Biochemist: The target is a MerR family DNA-binding transcriptional regulator from Actinomycetes, possibly just one domain of it.

Target sequence: MRSMPDATDADGLTVGQVSTRLGVTVRALHHWDEVGLARPTLRTAAGYRLYTAGDLERLHRIVVYRELGLGLDRIRELLDDATADVPGALRAQRAQIAERIDRLRRLGAGLDRMIDAHERGLLLTAEQ

Starting 64-residue minibinder: NAELRRALSQVTETKRVAEEELAAVEANYDGSDDIEKEIASLKELLGIITSFQSMLRRALAASQ

Co-folded model of the target and the binder:
């Protein structure tokens, strides 16, 4: 009578194995479980998390989207909506990245001007 | 002084840009240490920019 569910290594990967395979910390995997972003489908008889092949597919997508800079709420939307427009979401993210790059470039230029003004003594100079 | 007025205008815009960046980072806050450090760094930078702006205002006032 071994037809009952008996989750083993053959049924999935432990959190440590997933961490090693995907290059994410165990802490991140626990957090994603807690917030409902990626929950392991199975547990061992001892209660340890086991991630199935389907769970790994979801985790891989999360890793890719995080590497692109998407926030967890956006990632959840893309993962949970079967009709999600992934290319459209990526284009929107690229536009947001371009806006941030431009903003940071402007900030850097502003700091350069502040440094120059300080080095020239402008703050203490009386104009004549 | 035209140079001081121009510098003050430029620092004021730099402050606004820094405020926009801080708001963007805060909106993306997920509780991680990395984002917390980024927020703290931007707040410190805003303090520096604000102090610089104040010094320019005083220098301009003294130049009359």
């Amino acid at each position: 009578m071994r037809s009952m569910p008996d989750a083993t290594d053959a049924d999935g990967l432990t959190v440590g194995q997933v961490s090693t395979r995907l290059g994410v910390t165990v802490r991140a995997l626990h957090h994603w479980d807690e917030v409902g972003l990626a929950r392991p489908t199975l547990r061992t008889a001892a209660g340890y998390r086991l991630y199935t092949a389907g769970d790994l597919e979801r985790l891989h997508r999360i890793v890719v989207y995080r590497e692109l800079g998407l926030g967890l709420d956006r990632i959840r939307e893309l993962l949970d909506d079967a009709t999600a427009d992934v290319p459209g979401a990526l284009r929107a993210q690229r536009a947001q990245i371009a806006e941030r790059i431009d903003r940071l470039r402007r900030l850097g230029a502003g700091l350069d001007r502040m440094i120059d003004a300080h080095e020239r003594g402008l703050l203490l100079t009386a104009e004549q | 002084n035209a140079e001081l007025r121009r510098a003050l205008s430029q620092v004021t815009e730099t402050k606004r840009v820094a405020e926009e960046e801080l708001a963007a980072v805060e909106a993306n806050y997920d509780g991680s240490d990395d984002i917390e450090k980024e927020i703290a760094s931007l707040k410190e930078l805003l303090g520096i920019i604000t102090s610089f702006q104040s010094m320019l205002r005083r220098a301009l006032a003294a130049s009359q």

How does the binder sit?

Structural biologist: It lays two helices against the target. On the first, binder V17 rests on target R103, R106 and L107, while E21 forms salt bridges with R100 and R103. On the second, binder L45, I49, F52, M55 and L56 cover a largely hydrophobic strip including target L111, M114 and L123. All structures and outcomes here are computed, with no measurement behind them.

Biochemist: What happens with E13R, E20D and E21K in the first helix?

Structural biologist: This variant is expected to reduce affinity sharply, and no reliable pose emerges. Binder E13 and E20 only graze the target, but E21 pairs with two arginines. Lysine there would probably be repelled, though the three substitutions cannot be separated.

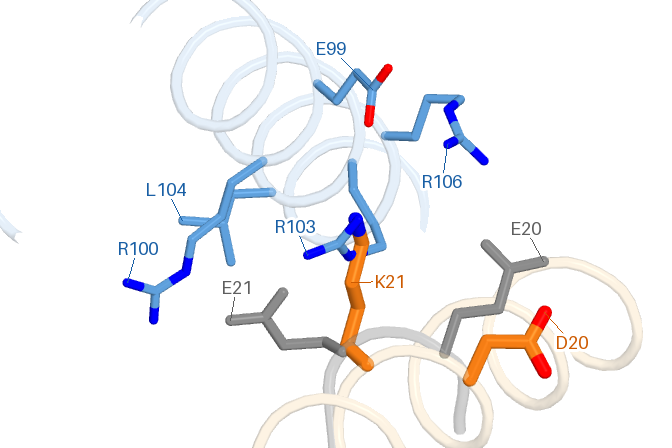
E21K and E20D overlaid on the earlier pose near target R100, R103 and R106, with old side chains gray, new ones orange and target residues blue. These views use one predicted model apiece and draw its polar contacts as dashes; the discussion ignores those that don't recur across predictions.

Biochemist: And E20Q, E21F and A24Y?

Structural biologist: Predicted affinity falls steeply, again without a trustworthy pose. Phenylalanine cannot replace the salt bridges of binder E21, and tyrosine at 24 may crowd target R103, which the alanine just brushes.

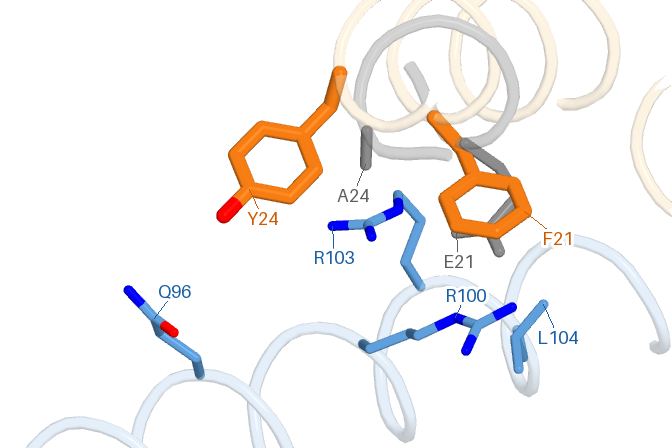
E21F and A24Y overlaid on the earlier pose near target R100, R103 and L104.

Biochemist: What about Q10E with I49V, one in each helix?

Structural biologist: Expected affinity is essentially unchanged. Binder E10 adds a salt bridge with target R113, while the shorter V49 keeps M114 but loses L111. These may offset each other, or both may matter little. The starting design remains the template, the design each variant is built from and compared with.

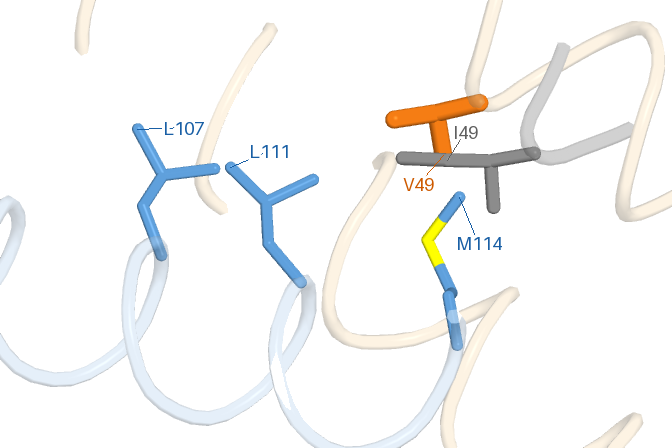
I49V beside target L107, L111 and M114.

Biochemist: How do N1M and I49H fare?

Structural biologist: They are expected to reduce affinity. Binder position 1 has no lasting contact either way. H49 touches target M114 but loses L111, and a polar ring plausibly suits this greasy patch poorly. New contacts elsewhere, including binder A59 on target A126, do not compensate.

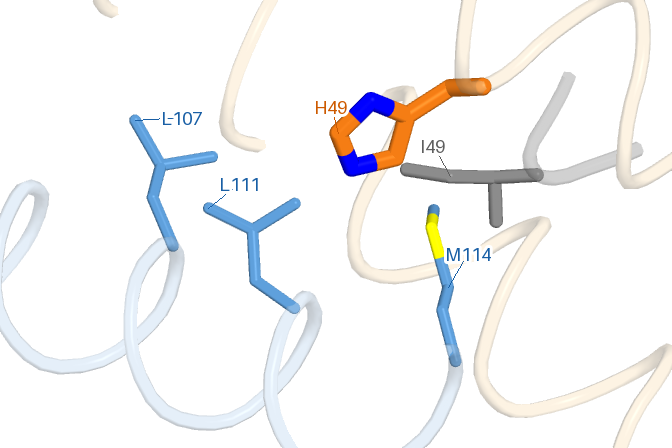
I49H beside target L107, L111 and M114.

Biochemist: What about E3K and E13Q?

Structural biologist: Affinity is expected to stay about level. Binder K3 gives up the salt bridge to target R120 and most of the packing on L122, and Q13 loses a faint touch on R106. Binder D33 gains contact with target T25. Neither glutamate looks essential.

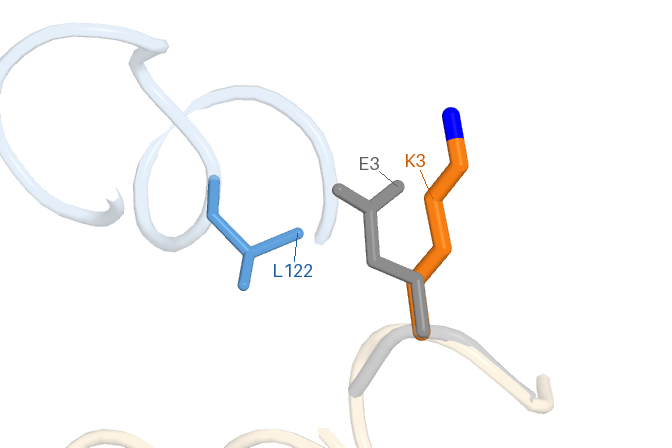
E3K near target L122, with the old binder overlaid on the new pose.

Biochemist: Take E38Q, I49F and M55G in the second helix.

Structural biologist: Together they are expected to enhance affinity, and this variant becomes the template. Binder F49 reaches target L107 as well as L111 and M114, perhaps filling that hydrophobic patch better. Q38 holds target R100 by a hydrogen bond instead of a salt bridge, G55 leaves L123, and L45 comes off L111. Elsewhere, binder G31 gains a backbone hydrogen bond to target T25, and E36 settles against R27. No single substitution can claim the gain.

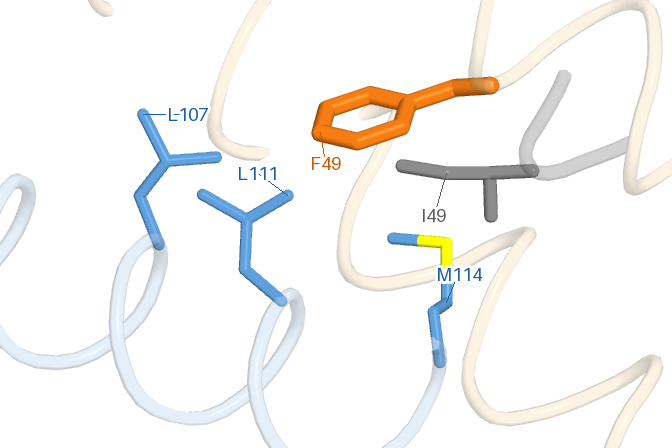
I49F beside target L107, L111 and M114.

Biochemist: What do Y29L and D33T do, around the turn between the helices?

Structural biologist: A large loss of affinity is expected, with no dependable pose. In the template, binder Y29 lies against target H31 and D33 forms a salt bridge with R27. Removing both the ring and the charge may unseat this end of the binder.

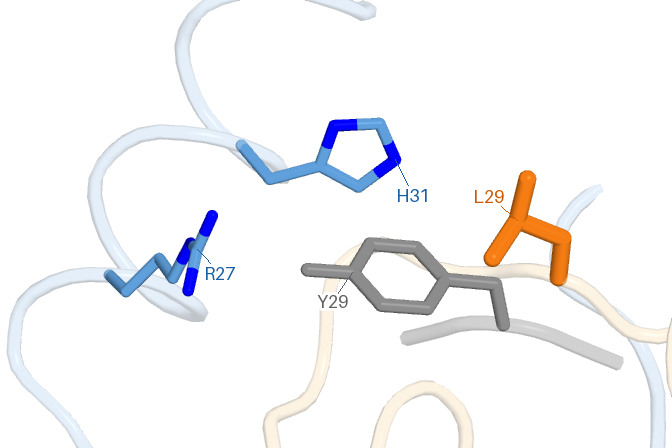
Y29L near target R27 and H31.

Biochemist: And E13Q, N28D and Y29F?

Structural biologist: That combination is expected to reduce affinity greatly. Binder N28 hydrogen-bonds to target R66 and the backbone of G69, whereas D28 has no stable contact, and F29 leaves H31. Binder D30, G31 and E36 also lose contacts. E13Q was tolerated earlier, so suspicion falls on the turn. Aspartate lacks asparagine's side-chain hydrogen-bond donor, which may matter here.

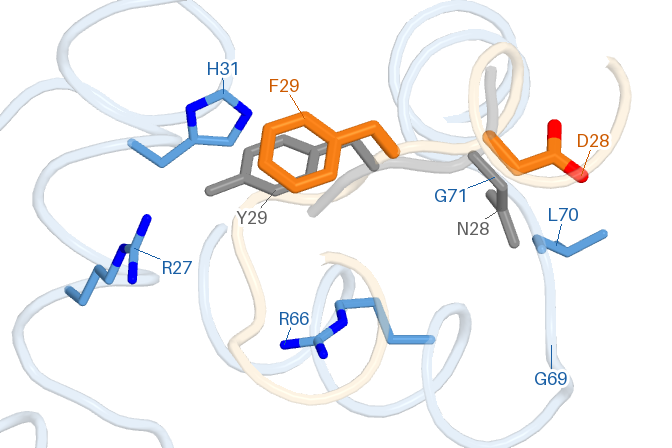
N28D and Y29F near target H31, R66 and G69.

Biochemist: How about E20V, D30I and F49Y?

Structural biologist: Expected affinity drops heavily, and the binder finds no convincing placement. Binder D30 forms a salt bridge with target R66, touches L72 and makes a backbone hydrogen bond with W32. Isoleucine cannot supply that charge. Y49 would also bring a hydroxyl into the hydrophobic patch, so the cause is uncertain.

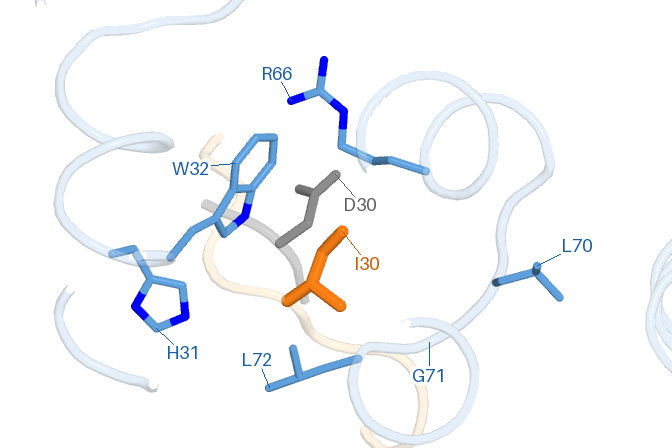
D30I near target W32, R66 and L72.

Biochemist: What comes of N28D paired with Y29D?

Structural biologist: The pair is expected to reduce affinity severely. Binder D28 merely skims target R66 and G71, D29 hardly reaches R27 and H31, and D33 loses its salt bridge to R27. Extra negative charge near arginines apparently cannot replace well-placed hydrogen bonds and ring packing.

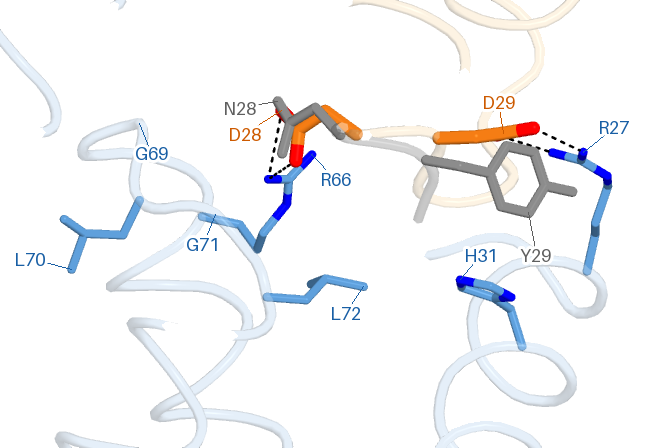
N28D and Y29D near target R27, H31, R66 and G69.

Biochemist: And D30V with F49V?

Structural biologist: Much lower affinity is expected, and the pose is unresolved. Valine cannot reproduce binder D30's salt bridge to target R66, and probably covers less of the patch under F49. Since V49 was tolerated in an earlier variant, position 30 is the likelier cause.

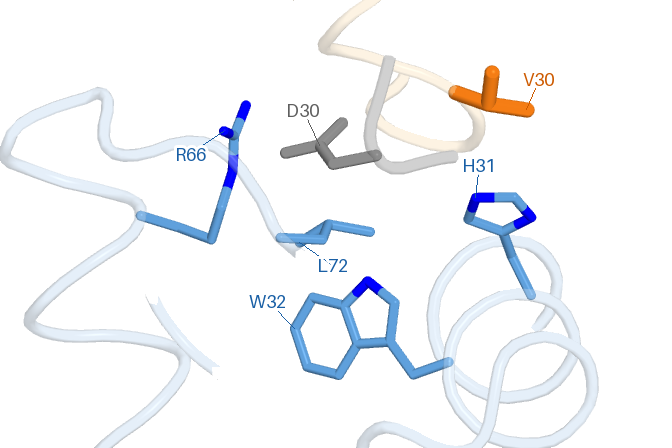
D30V overlaid on the earlier pose near target W32, R66 and L72.

Biochemist: Back in the first helix, what about E3Q and Q10D?

Structural biologist: They leave expected affinity much as it is. Binder Q3 loses the bridge to target R120, while D10 gains one to R113 and E13 gains one to R106. Additional salt bridges along this helix do not guarantee an improvement.

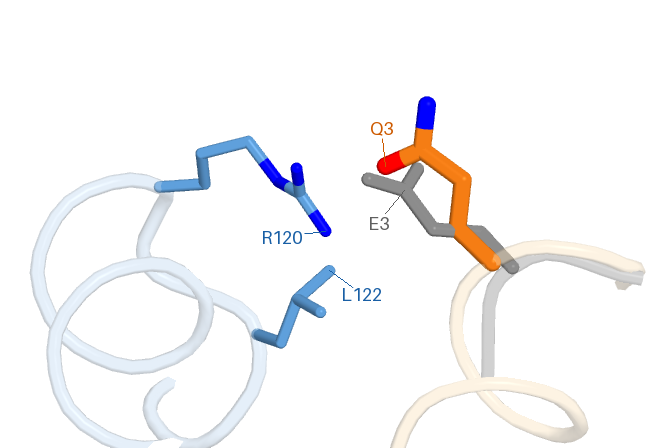
E3Q near target R120 and L122.

Biochemist: What follows from V17I and K37R?

Structural biologist: This variant is expected to enhance affinity and becomes the new template. Binder I17 meets the same target residues as valine, R103, R106 and L107, and position 37 makes no persistent contact before or after. Isoleucine's extra carbon may fit more snugly, but the contacts do not explain the gain.

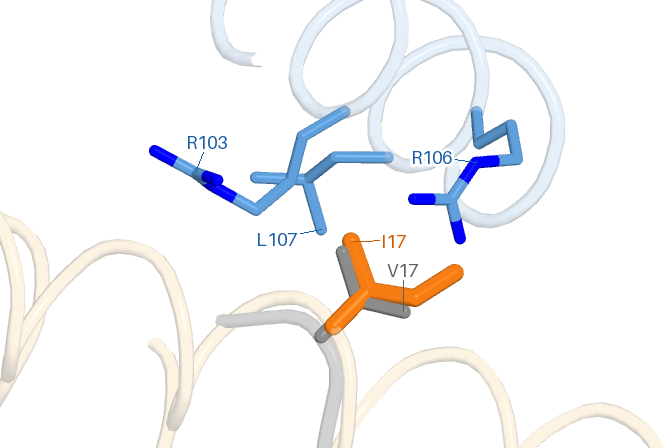
V17I beside target R103, R106 and L107.

Biochemist: How does the template respond to Q10P, E21W and D30Q?

Structural biologist: With a large drop in expected affinity and no credible pose. The binder loses the charges that pair with target R100, R103 and R66, and proline may disrupt its first helix beside R113. Any of these could be responsible.

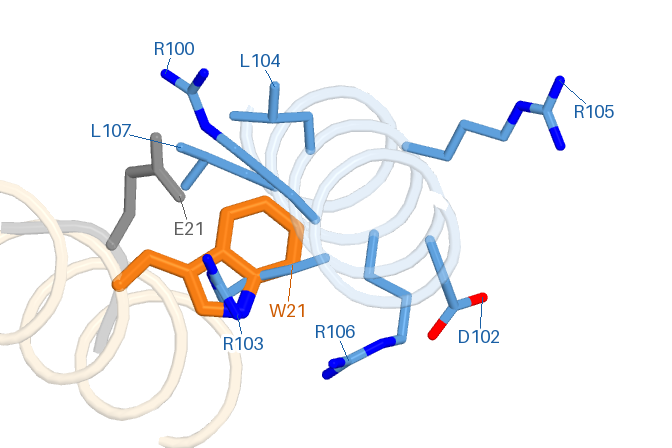
E21W overlaid on the earlier pose near target R100, R103 and L104.

Biochemist: And Q10N, V11T and F49L?

Structural biologist: No real change in affinity is expected, so the template stays. Binder N10 adds hydrogen bonds to target R113 and the backbone of G110, and T11 touches M114 as valine does. L49 retains only M114, but binder L45 now reaches L107 and L4 meets L122. A ring at 49 therefore seems dispensable in this combination.

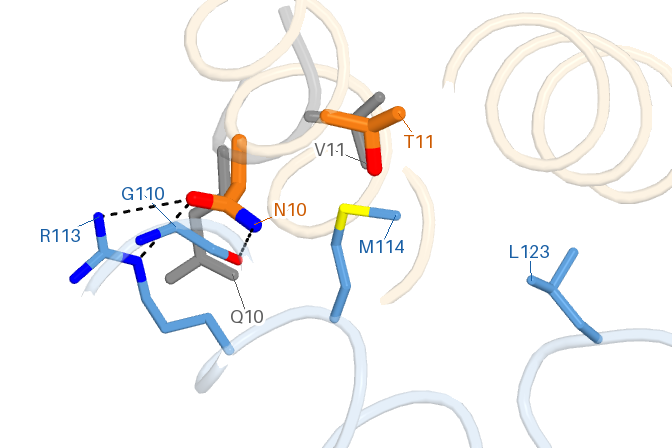
Q10N and V11T near target G110, R113 and M114.

Biochemist: What about I17T and I35G?

Structural biologist: Affinity is expected to fall substantially. Binder T17 keeps target R103 and L107 but loses R106, and G35 gives up a glancing contact with R66. The hydrogen bonds from binder G31 to target T25 and from Q38 to R100 also disappear. A smaller, polar residue at 17 may pack less well, and glycine may loosen the second helix.

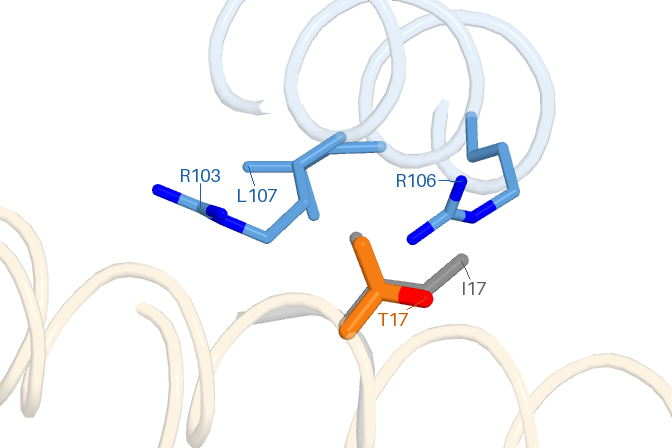
I17T beside target R103, R106 and L107.

Biochemist: And E21R with Q38S?

Structural biologist: These are expected to reduce affinity drastically, leaving no reliable pose. Binder E21 and Q38 both engage target R100. Arginine would face it with a like charge, and serine is probably too short to reach it.

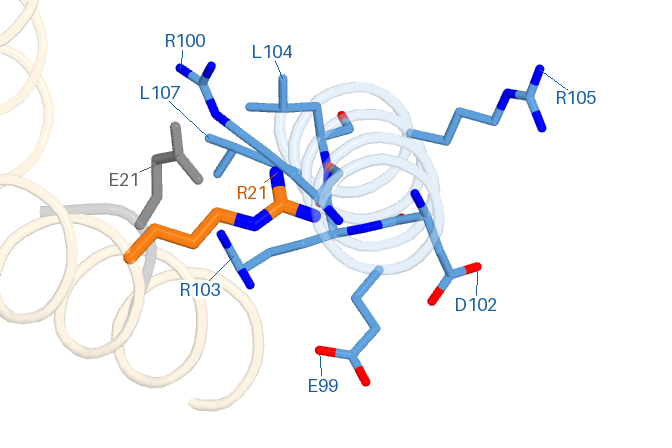
E21R overlaid on the earlier pose near target R100, R103 and L104.

Biochemist: Which design comes out best overall?

Structural biologist: The template carrying V17I, K37R, E38Q, I49F and M55G. Its modelled interface is confident, and its expected affinity is far above the starting design's.

Final sequence: NAELRRALSQVTETKRIAEEELAAVEANYDGSDDIERQIASLKELLGIFTSFQSGLRRALAASQ

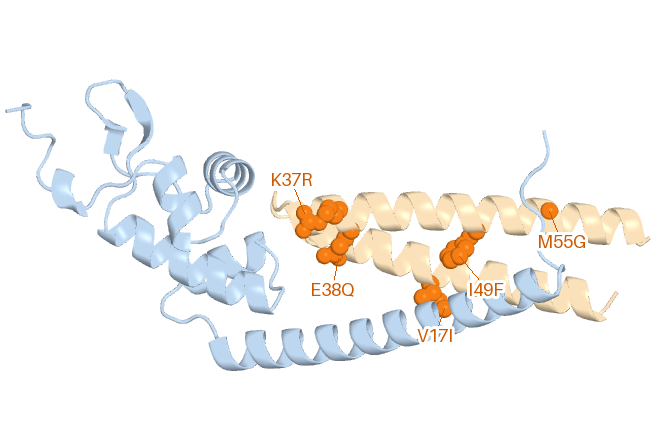
The final complex, target pale blue and binder pale orange, with side chains that differ from the start as orange spheres.

Biochemist: So what does this target want from a binder?

Structural biologist: The predictions favor glutamate at binder 21 facing target R100 and R103, with a hydrogen-bonding partner for R100 at 38. Around the turn they favor N28, Y29, D30 and D33, which engage target R66, G69, H31, W32 and R27. They also favor hydrophobic side chains: isoleucine at binder 17 against target L107 and the neighboring arginines, phenylalanine or possibly leucine at 49 by M114, and F52 and L56 over L123. Binder positions 3, 10 and 13 accept several polar residues.

The predictions argue against positive or aromatic residues at 21, losing the charge at 30, aspartate at 28, polar side chains at 17 or 49, and proline or glycine at 10 or 35, respectively. Because the substitutions came in groups, these preferences are inferences, best supported where several variants agree, as at 21 and 30.